# Fitting a nanobody to a SAM domain-containing protein

A tryptophan sits on a helix of our target, a SAM domain-containing protein from Boreoeutheria, with a phenylalanine next door and an aspartate one turn along. Nearby runs a loop rich in arginine and proline. The binder facing this mix of greasy and charged surfaces is a 113-residue nanobody.

Target sequence: MPTRPASSPSPDGQDARRPRSRNPSTWTVEDVVWFVKDADPQALGPHVELFRKHEIDGNALLLLKSDMIMKYLGLKLGPALKLCYHIDKLKQAKF

Starting nanobody: QVQLQESGGGLVQPGGSLRLSCAASGTDLFIMRSGWYRQAPGKERELVASIAASGSTNYAESVEGRFTISRDNVKNTLYLQMNSLKPEDTAMYYCRDGFTESWGQGTQVTVSS

Predicted starting complex, target first:
């Protein structure tokens, strides 16, 4: 059975480019960007360039706290707390 | 170990309905986009529907308006409600967590009179 996704259209492209591993410690910056867009595209999507600028890979993502997110990634407190929630769920997930 | 267990397939007449279920263990379906794929005999596996961690849904054009993907985060279960079934929907249906390498065993859907 082929391991690649089916060739059907994908309206936003999010189905076609996802992390190759569920373990966040292996994620590149682009894997982190994918995760952030999937988690909350409206609140977090506009800020993904700052994740690239500050080279937030998977290990860095797991270390982020709300104050660092606000200072370096430009999020207001509400969106920053939402990102922290998704990071916490990721830390608690079984891999 | 990650395990995905599809169920709910079967034989149904055109115009009928089925509800597919995918129970996940060893992974949490709500963390990242998950979805349903299908593979008909002689065809490549294709995306049917997906649901993002945000809850946003995507559908293949051929099923939009007829199928509904949903997720129960408490039960860690992904669903596909399939209405107005057509013979062209006949396929093995697979669920997928957030990764290309995590496939379920599949559940057969056969639509014929």
């Amino acid at each position: 059975m082929p391991t690649r996704p089916a060739s059907s259209p994908s309206p936003d492209g999010q189905d076609a480019r996802r992390p190759r591993s569920r373990n966040p410690s292996t994620w590149t910056v682009e894997d982190v960007v994918w995760f952030v867009k999937d988690a909350d595209p409206q609140a977090l999507g506009p800020h993904v360039e700052l994740f690239r600028k500050h080279e937030i890979d998977g290990n860095a993502l797991l270390l982020l706290k709300s104050d660092m997110i606000m200072k370096y990634l430009g999020l207001k407190l509400g969106p920053a707390l939402k990102l922290c929630y998704h990071i916490d769920k990721l830390k608690q997930a079984k891999f | 170990q990650v395990q995905l267990q599809e169920s709910g397939g079967g034989l149904v007449q055109p115009g009928g309905s089925l509800r597919l279920s995918c129970a996940a263990s060893g992974t949490d379906l709500f963390i990242m986009r998950s979805g349903w794929y299908r593979q008909a005999p002689g065809k490549e596996r294709e995306l049917v529907a997906s649901i993002a961690a945000s809850g946003s849904t995507n559908y293949a054009e051929s099923v939009e308006g007829r199928f509904t993907i949903s997720r129960d985060n408490v039960k860690n279960t992904l669903y596909l409600q399939m209405n107005s079934l057509k013979p062209e929907d006949t396929a093995m249906y697979y669920c997928r967590d957030g990764f290309t390498e995590s496939w379920g065993q599949g559940t057969q859907v056969t639509v014929s009179s």

Every structure here is computed, and so is every effect on binding; nothing is measured. Numbering runs sequentially along each chain and follows no antibody scheme.

At the start, the nanobody's first binding loop, CDR1, lays M32 against target W27, W34 and F35, while its R33 forms salt bridges with target D15 and D38. CDR2 meets the same aspartates, and CDR3 lies along the target loop from R18 to R22. Each mutant is made from the best design so far, called the parent, and compared with it.

1. Once Y to L at position 59, G to A at position 98 and F to K at position 99 are made, the predicted interaction with the target is undermined. In the parent, Y59 and G98 only graze the target, whereas F99 rests on target P19, S21 and R22. The mutant cannot be placed reliably. A lysine beside target R22 may be repelled, though the replacements cannot be judged separately.

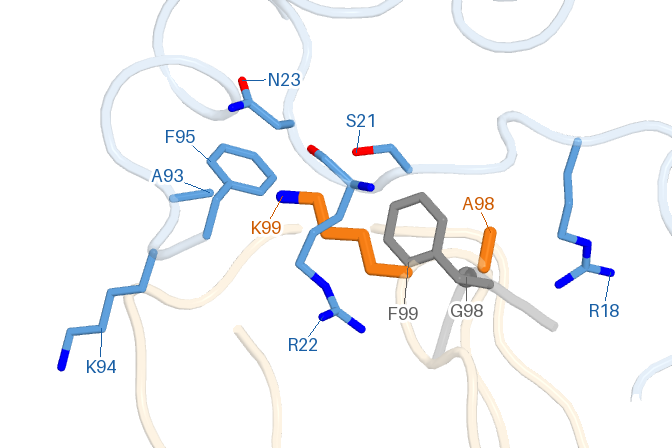
F to K at position 99 and G to A at position 98, overlaid on the parent's pose, with old side chains gray, new ones orange and target residues, including R18, S21 and R22, blue. Throughout, dashed lines are the polar contacts of just the one model drawn; the description keeps to bonds found in a majority of the models.

2. One would expect the mutant with A to S at position 53 to bind more weakly than the parent. This CDR2 alanine sits against target D38 and makes a backbone hydrogen bond to it. Serine adds only a hydroxyl, yet no dependable pose emerges. Perhaps the spot is too snug for it.

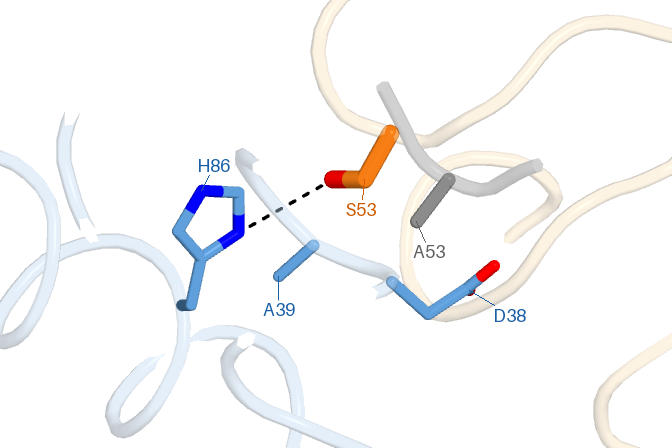
A to S at position 53, with target D38, A39 and H86.

3. What S to N at position 50, F to L at position 99 and S to Q at position 102 produce is weaker predicted binding. The parent's S50 hydrogen-bonds to target D15 and its F99 covers the loop around target P19, while its S102 has no steady partner. The mutant's placement is uncertain, so disturbance of either contact is a possible cause.

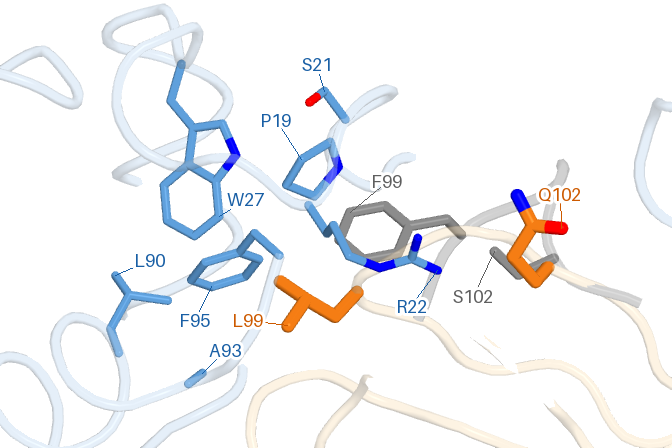
F to L at position 99 and S to Q at position 102, overlaid on the parent's pose, with target P19, S21 and R22.

4. Together, N to R at position 58, Y to W at position 59 and F to K at position 99 appear detrimental to modelled binding. In CDR2, N58 touches target P11 and hydrogen-bonds to target D12 and D15. Arginine might seem a natural match for those acids, but no convincing complex forms. Its length, the bulky tryptophan or the loss of the binder's F99 ring could each be responsible.

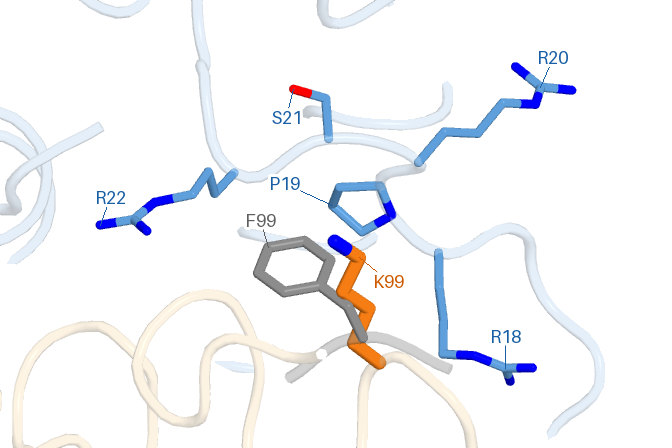
F to K at position 99, with target R18, P19, S21 and R22.

5. D to W at position 97, within CDR3, is predicted to disfavor binding. The parent's aspartate forms a salt bridge with target R22. Tryptophan removes the charge and adds a large ring system, leaving no trustworthy pose. This lone replacement suggests that the charge pair matters, although crowding could also contribute.

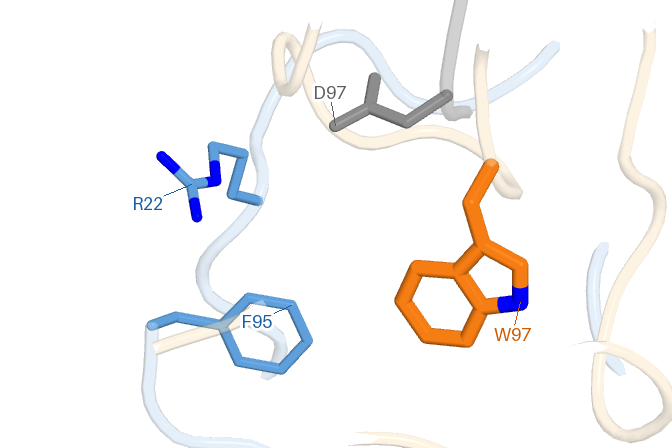
D to W at position 97, with target R22 and F95.

6. What happens to computed binding with F to D at position 30, M to V at position 32 and R to N at position 33 is that it goes down. The parent's F30 leans on target K89, its M32 reaches the aromatic patch of W27, W34 and F35, and its R33 pairs with target aspartates. The mutant finds no clear seat, possibly because shortening all these side chains strips too much surface from CDR1.

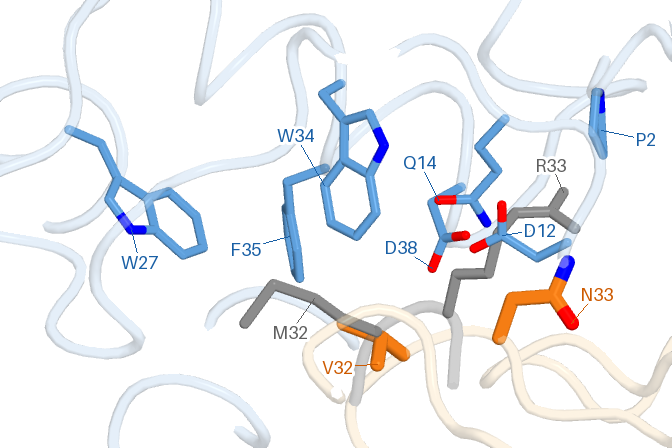
R to N at position 33 and M to V at position 32, with target W27, W34, F35 and D38.

7. Once A to G at position 53 and N to K at position 58 are made, the modelled interaction is weakened. Glycine deletes the methyl group beside target D38, and lysine replaces the amide that bonds to target D12 and D15. With no reliable structure for the mutant, we can only infer that this arrangement of CDR2 depends on fit as well as charge.

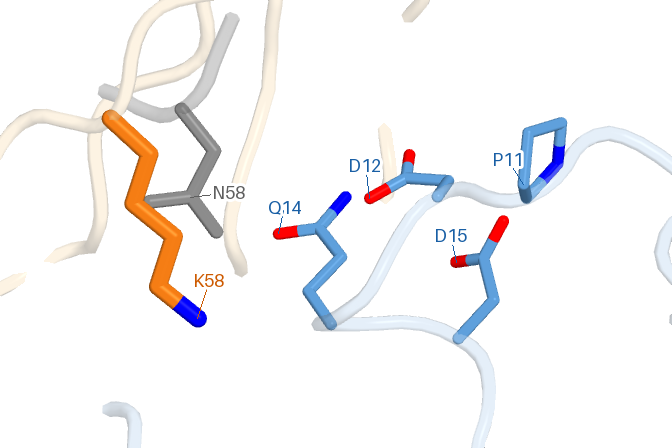
N to K at position 58, with target P11, D12, Q14 and D15.

8. One would expect the mutant with F to S at position 30, R to F at position 33 and F to V at position 99 to hold the target less tightly than the parent. It gives up the rings lying against target K89 and P19, along with the salt bridges to target D15 and D38. Its own contacts are unresolved, and no single loss can be blamed.

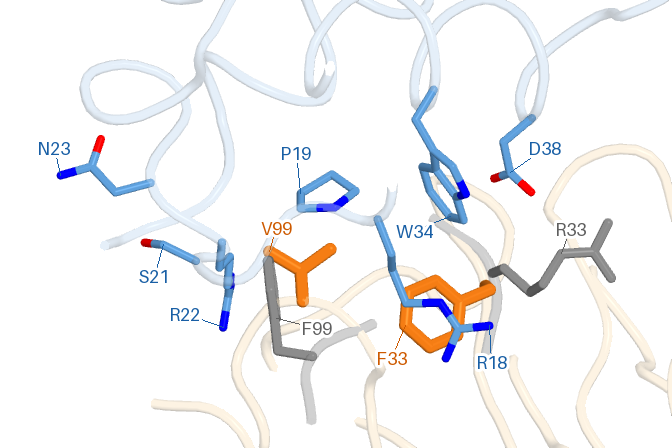
R to F at position 33 and F to V at position 99, with target P19, R22, W34 and D38.

9. What I to L at position 31 produces is tighter predicted binding. In CDR1, isoleucine touches target A93, whereas leucine settles against K89 and L90 on a target helix. Binder R33 also gains a backbone hydrogen bond to target R18. Leucine is the same size as isoleucine but branches farther from the backbone, which probably suits the helix surface better. This mutant becomes the parent.

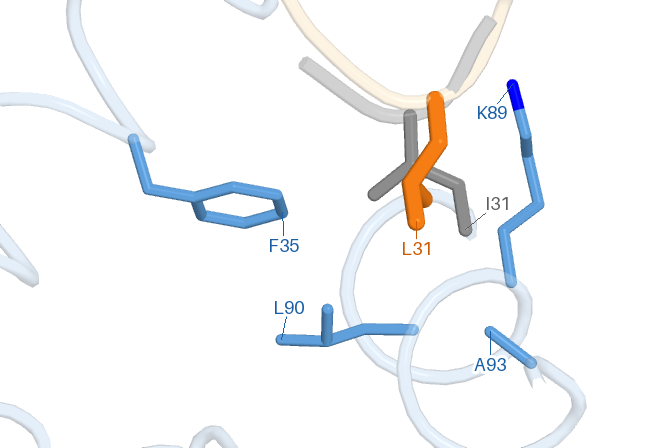
I to L at position 31, with target F35, K89, L90 and A93.

10. The pairing of M to F at position 32 with G to S at position 98 appears beneficial to computed binding. Binder F32 keeps methionine's contacts with target W27 and F35, leaves W34 and reaches R22 and L90. Binder S98 now lies against target W34 and makes a backbone hydrogen bond to target R18, which glycine only brushed. As the pose shifts, binder L31 adds target A93, and binder R33 lets go of target R18 and W34. A ring plausibly suits this aromatic patch, but either replacement could drive the gain. Both carry forward.

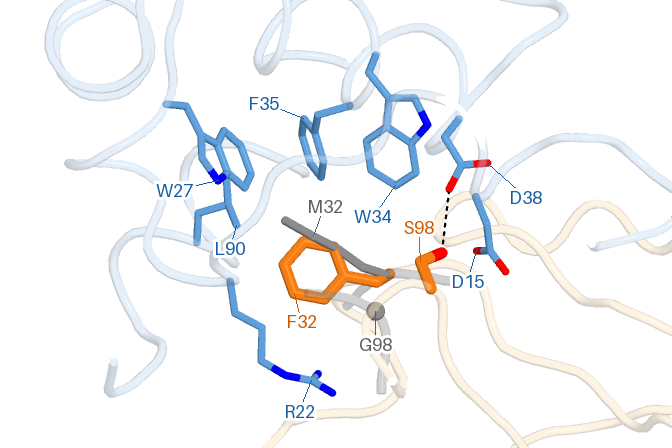
M to F at position 32 and G to S at position 98, with target R22, W27, W34, F35 and L90.

11. Within the binding loops, T to Y at position 27, L to G at position 31 and S to D at position 98 strongly disfavor predicted binding. The parent's T27 hydrogen-bonds to target R22, and its L31 nestles among target K89, L90, A93 and F95. No credible pose survives. Glycine cannot supply that packing, and a charge may be unwelcome where serine meets target W34.

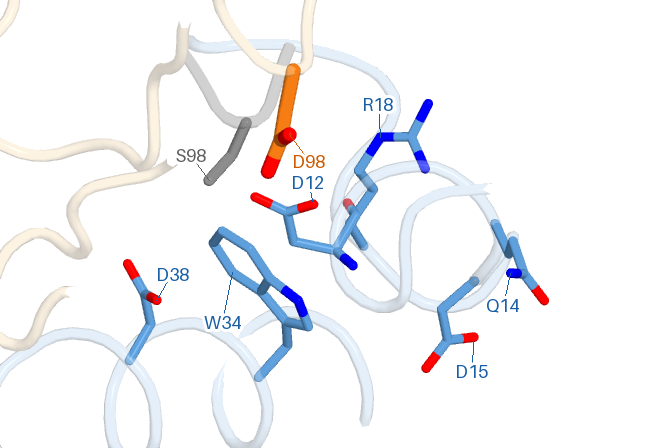
S to D at position 98, with target D15, R18, W34 and D38.

12. With R to I at position 33 and E to D at position 101, modelled binding goes down sharply. The parent's R33 holds target D38 through packing, a salt bridge and a hydrogen bond to its backbone, while binder E101 hardly reaches target R18. The mutant has no well-defined placement. Isoleucine's greasy, branched side chain may sit badly beside target D38, though it is not tested alone.

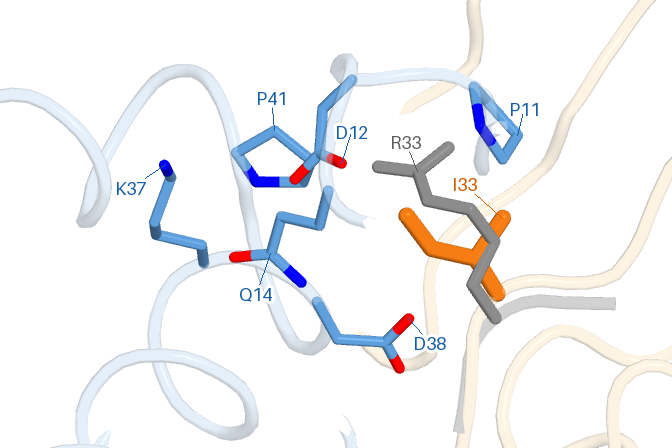
R to I at position 33, with target K37, D38 and P41.

13. Once T to I at position 27, L to R at position 31 and S to R at position 98 are made, the predicted interaction is severely undermined. Isoleucine lacks threonine's hydroxyl for bonding to target R22, and long, charged arginines replace the residues packed against target L90 and W34. The new contacts cannot be read with confidence, but bulk and charge seem poorly suited to those nonpolar spots.

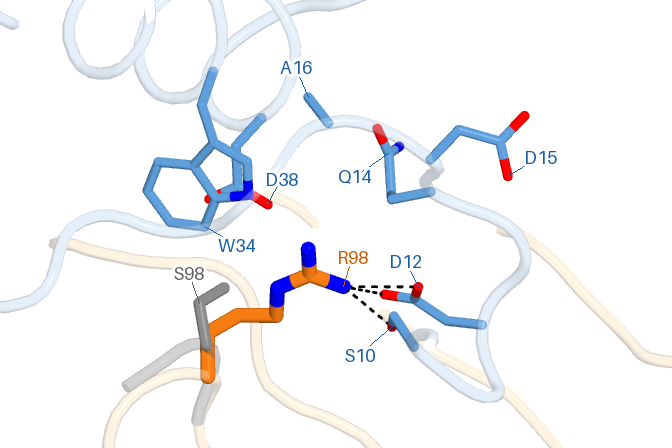
S to R at position 98, with target D15, W34 and D38.

14. One would expect the mutant with F to L at position 99 to bind more weakly than the parent. Leucine keeps target P19 and R22, loses S21 and adds R18 and W34. The pose shifts too: CDR1 gains contacts with target K89 and H86, but binder L31 leaves target A93 and binder F32 leaves target L90. These trades do not clearly explain the result, though the ring may help seat the whole nanobody.

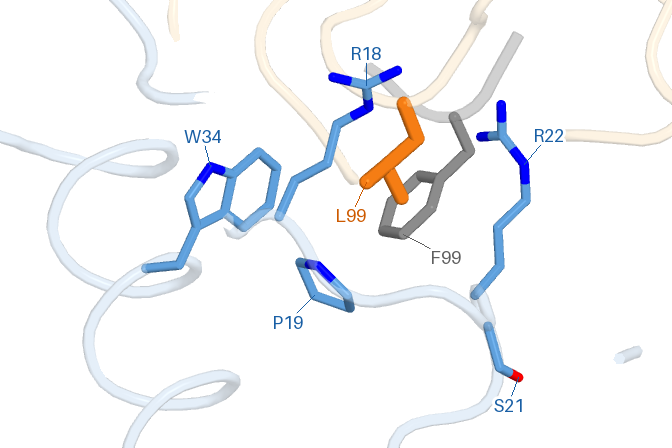
F to L at position 99, with target R18, P19, S21, R22 and W34.

15. What R to G at position 33, R to F at position 96 and T to D at position 100 produce is tighter computed binding. Glycine gives up the salt bridge to target D38 and makes a backbone hydrogen bond to it instead. Binder F96 finds target P5, where arginine had no steady partner, and binder D100 just skims target R4 and R18. In the shifted pose, binder F30 meets target K89 and binder A52 meets target P41, while binder F32 and F99 release target R22 and S21, respectively. Each replacement makes the nanobody less positive, which may suit the arginine-rich target loop. All three pass into the new parent.

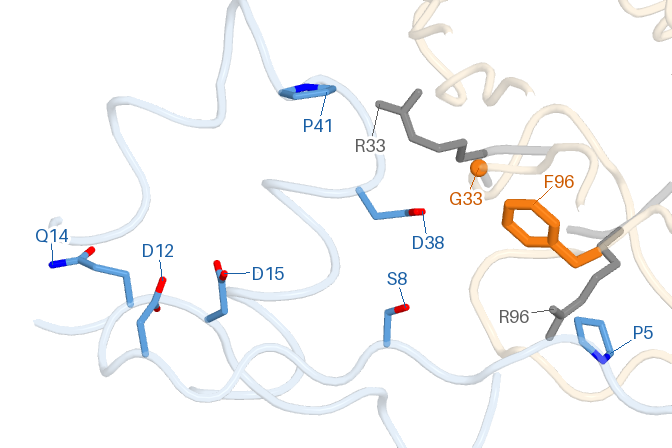
R to G at position 33 and R to F at position 96, with target P5, D15, D38 and P41.

16. D to T at position 100 appears highly detrimental to predicted binding. Restoring threonine alone leaves no reliable complex, so the aspartate matters in this parent, even though earlier parents managed without it. Its glancing contacts with target R4 and R18 do not explain so large an effect. Longer-range attraction to those arginines is one possibility.

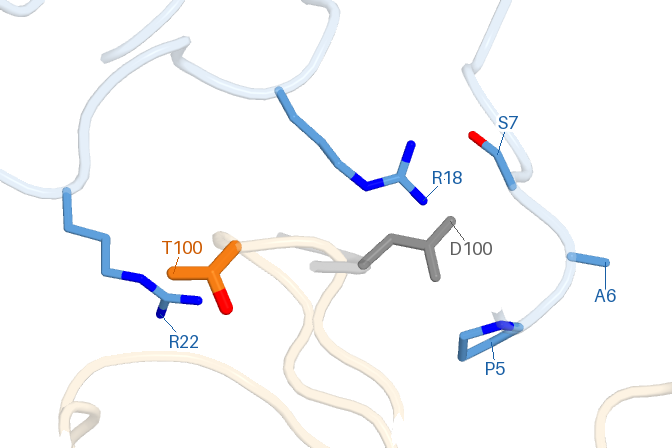
D to T at position 100, overlaid on the parent's pose, with target P5, R18 and R22.

17. F to E at position 99, within CDR3, is computed to disfavor binding heavily. The parent's ring lies against target P19, R22 and W34. Glutamate could in principle pair with the arginine, yet the mutant has no convincing pose. This spot seems to need a broad nonpolar face more than a complementary charge.

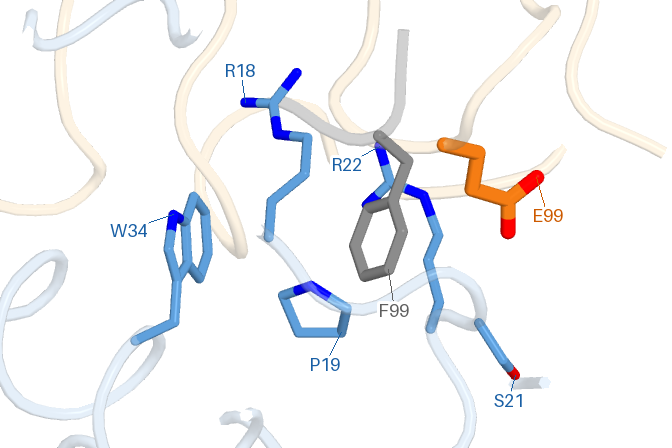
F to E at position 99, with target R18, P19, R22 and W34.

18. What happens to modelled binding with D to H at position 100 is that it drops steeply. Histidine is larger and mostly neutral, and it replaces an acid at the fringe of target R4 and R18. As with threonine, the nanobody's placement becomes uncertain, which supports a role for negative charge without proving it.

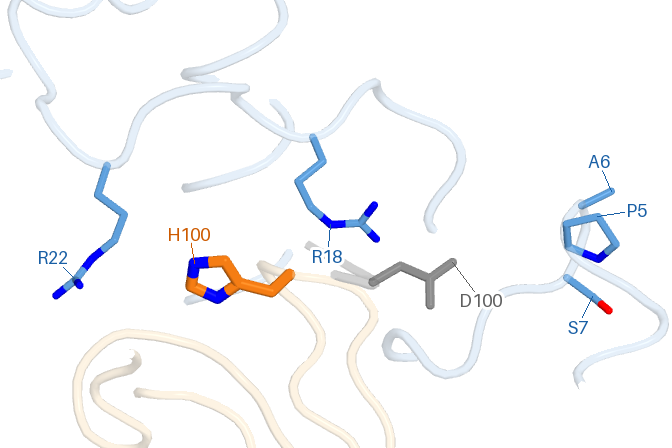
D to H at position 100, with target P5, R18 and R22.

19. Once S to N at position 56, N to D at position 58 and D to T at position 100 are made, the predicted interaction is greatly weakened. In this parent, S56 only brushes target Q42 and N58 has no lasting contact. The mutant yields no dependable pose. Losing binder D100 is damaging on its own and could account for this, and a new acid in CDR2 does not appear to compensate.

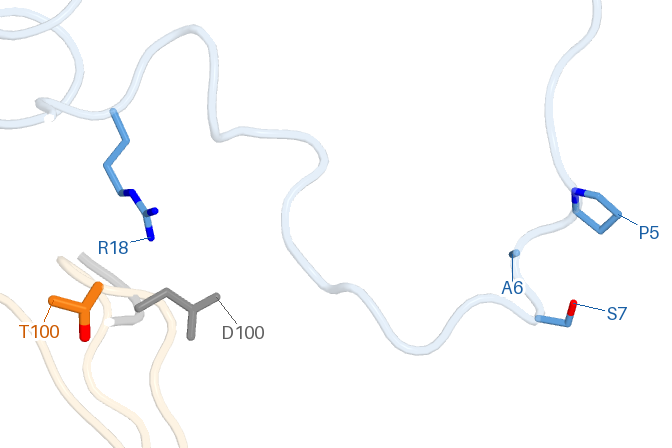
D to T at position 100, with target P5, A6, S7 and R18.

The best design overall is mutant 15, which differs from the start by carrying L31, F32, G33, F96, S98 and D100. Its predicted binding is far better than the starting nanobody's, although confidence in the modelled interface is only moderate.

Final nanobody: QVQLQESGGGLVQPGGSLRLSCAASGTDLFLFGSGWYRQAPGKERELVASIAASGSTNYAESVEGRFTISRDNVKNTLYLQMNSLKPEDTAMYYCFDSFDESWGQGTQVTVSS

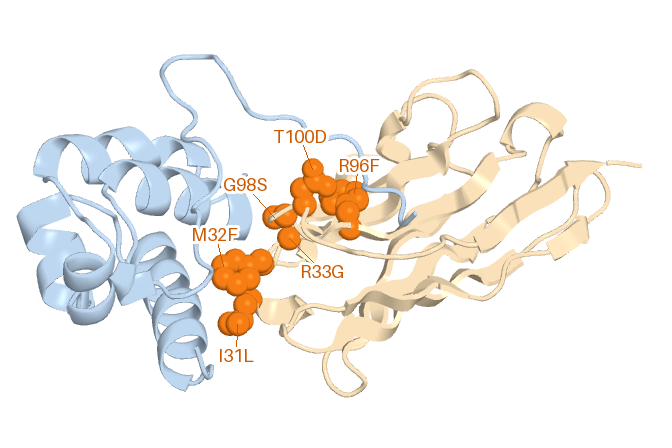
The whole final complex, with the target pale blue, the binder pale orange and the side chains that differ from the start as orange spheres.

So what does this target want? In CDR1, the predictions favor well-shaped hydrophobic side chains: F30 against target K89, leucine over isoleucine at position 31 beside target K89 and A93, and F32 against target W27, F35 and L90. They also favor small residues along target D38 to P41, where binder G33 and S54 hydrogen-bond through their backbones and binder A52 and A53 pack closely. In CDR3, the favored design has a compact S98 by target R18, W34 and D38, an aromatic F99 on target P19, R22 and W34, and F96 on target P5. Binder F32, G33, F96 and S98 all arrive with other replacements, so their individual worth is uncertain.

Around the target's arginines, the predictions favor acids and polar groups. Binder D97 and E101 form salt bridges with target R22, binder T27 hydrogen-bonds to it, and binder D100 matters despite its faint contacts. The clearest things to avoid, judging from single replacements, are serine at position 53, tryptophan at 97, leucine or glutamate at 99, and threonine or histidine at 100 in the final design. Negative charge is favored only in the right place: the predictions call for an acid at position 100 and an aromatic ring right beside it at 99.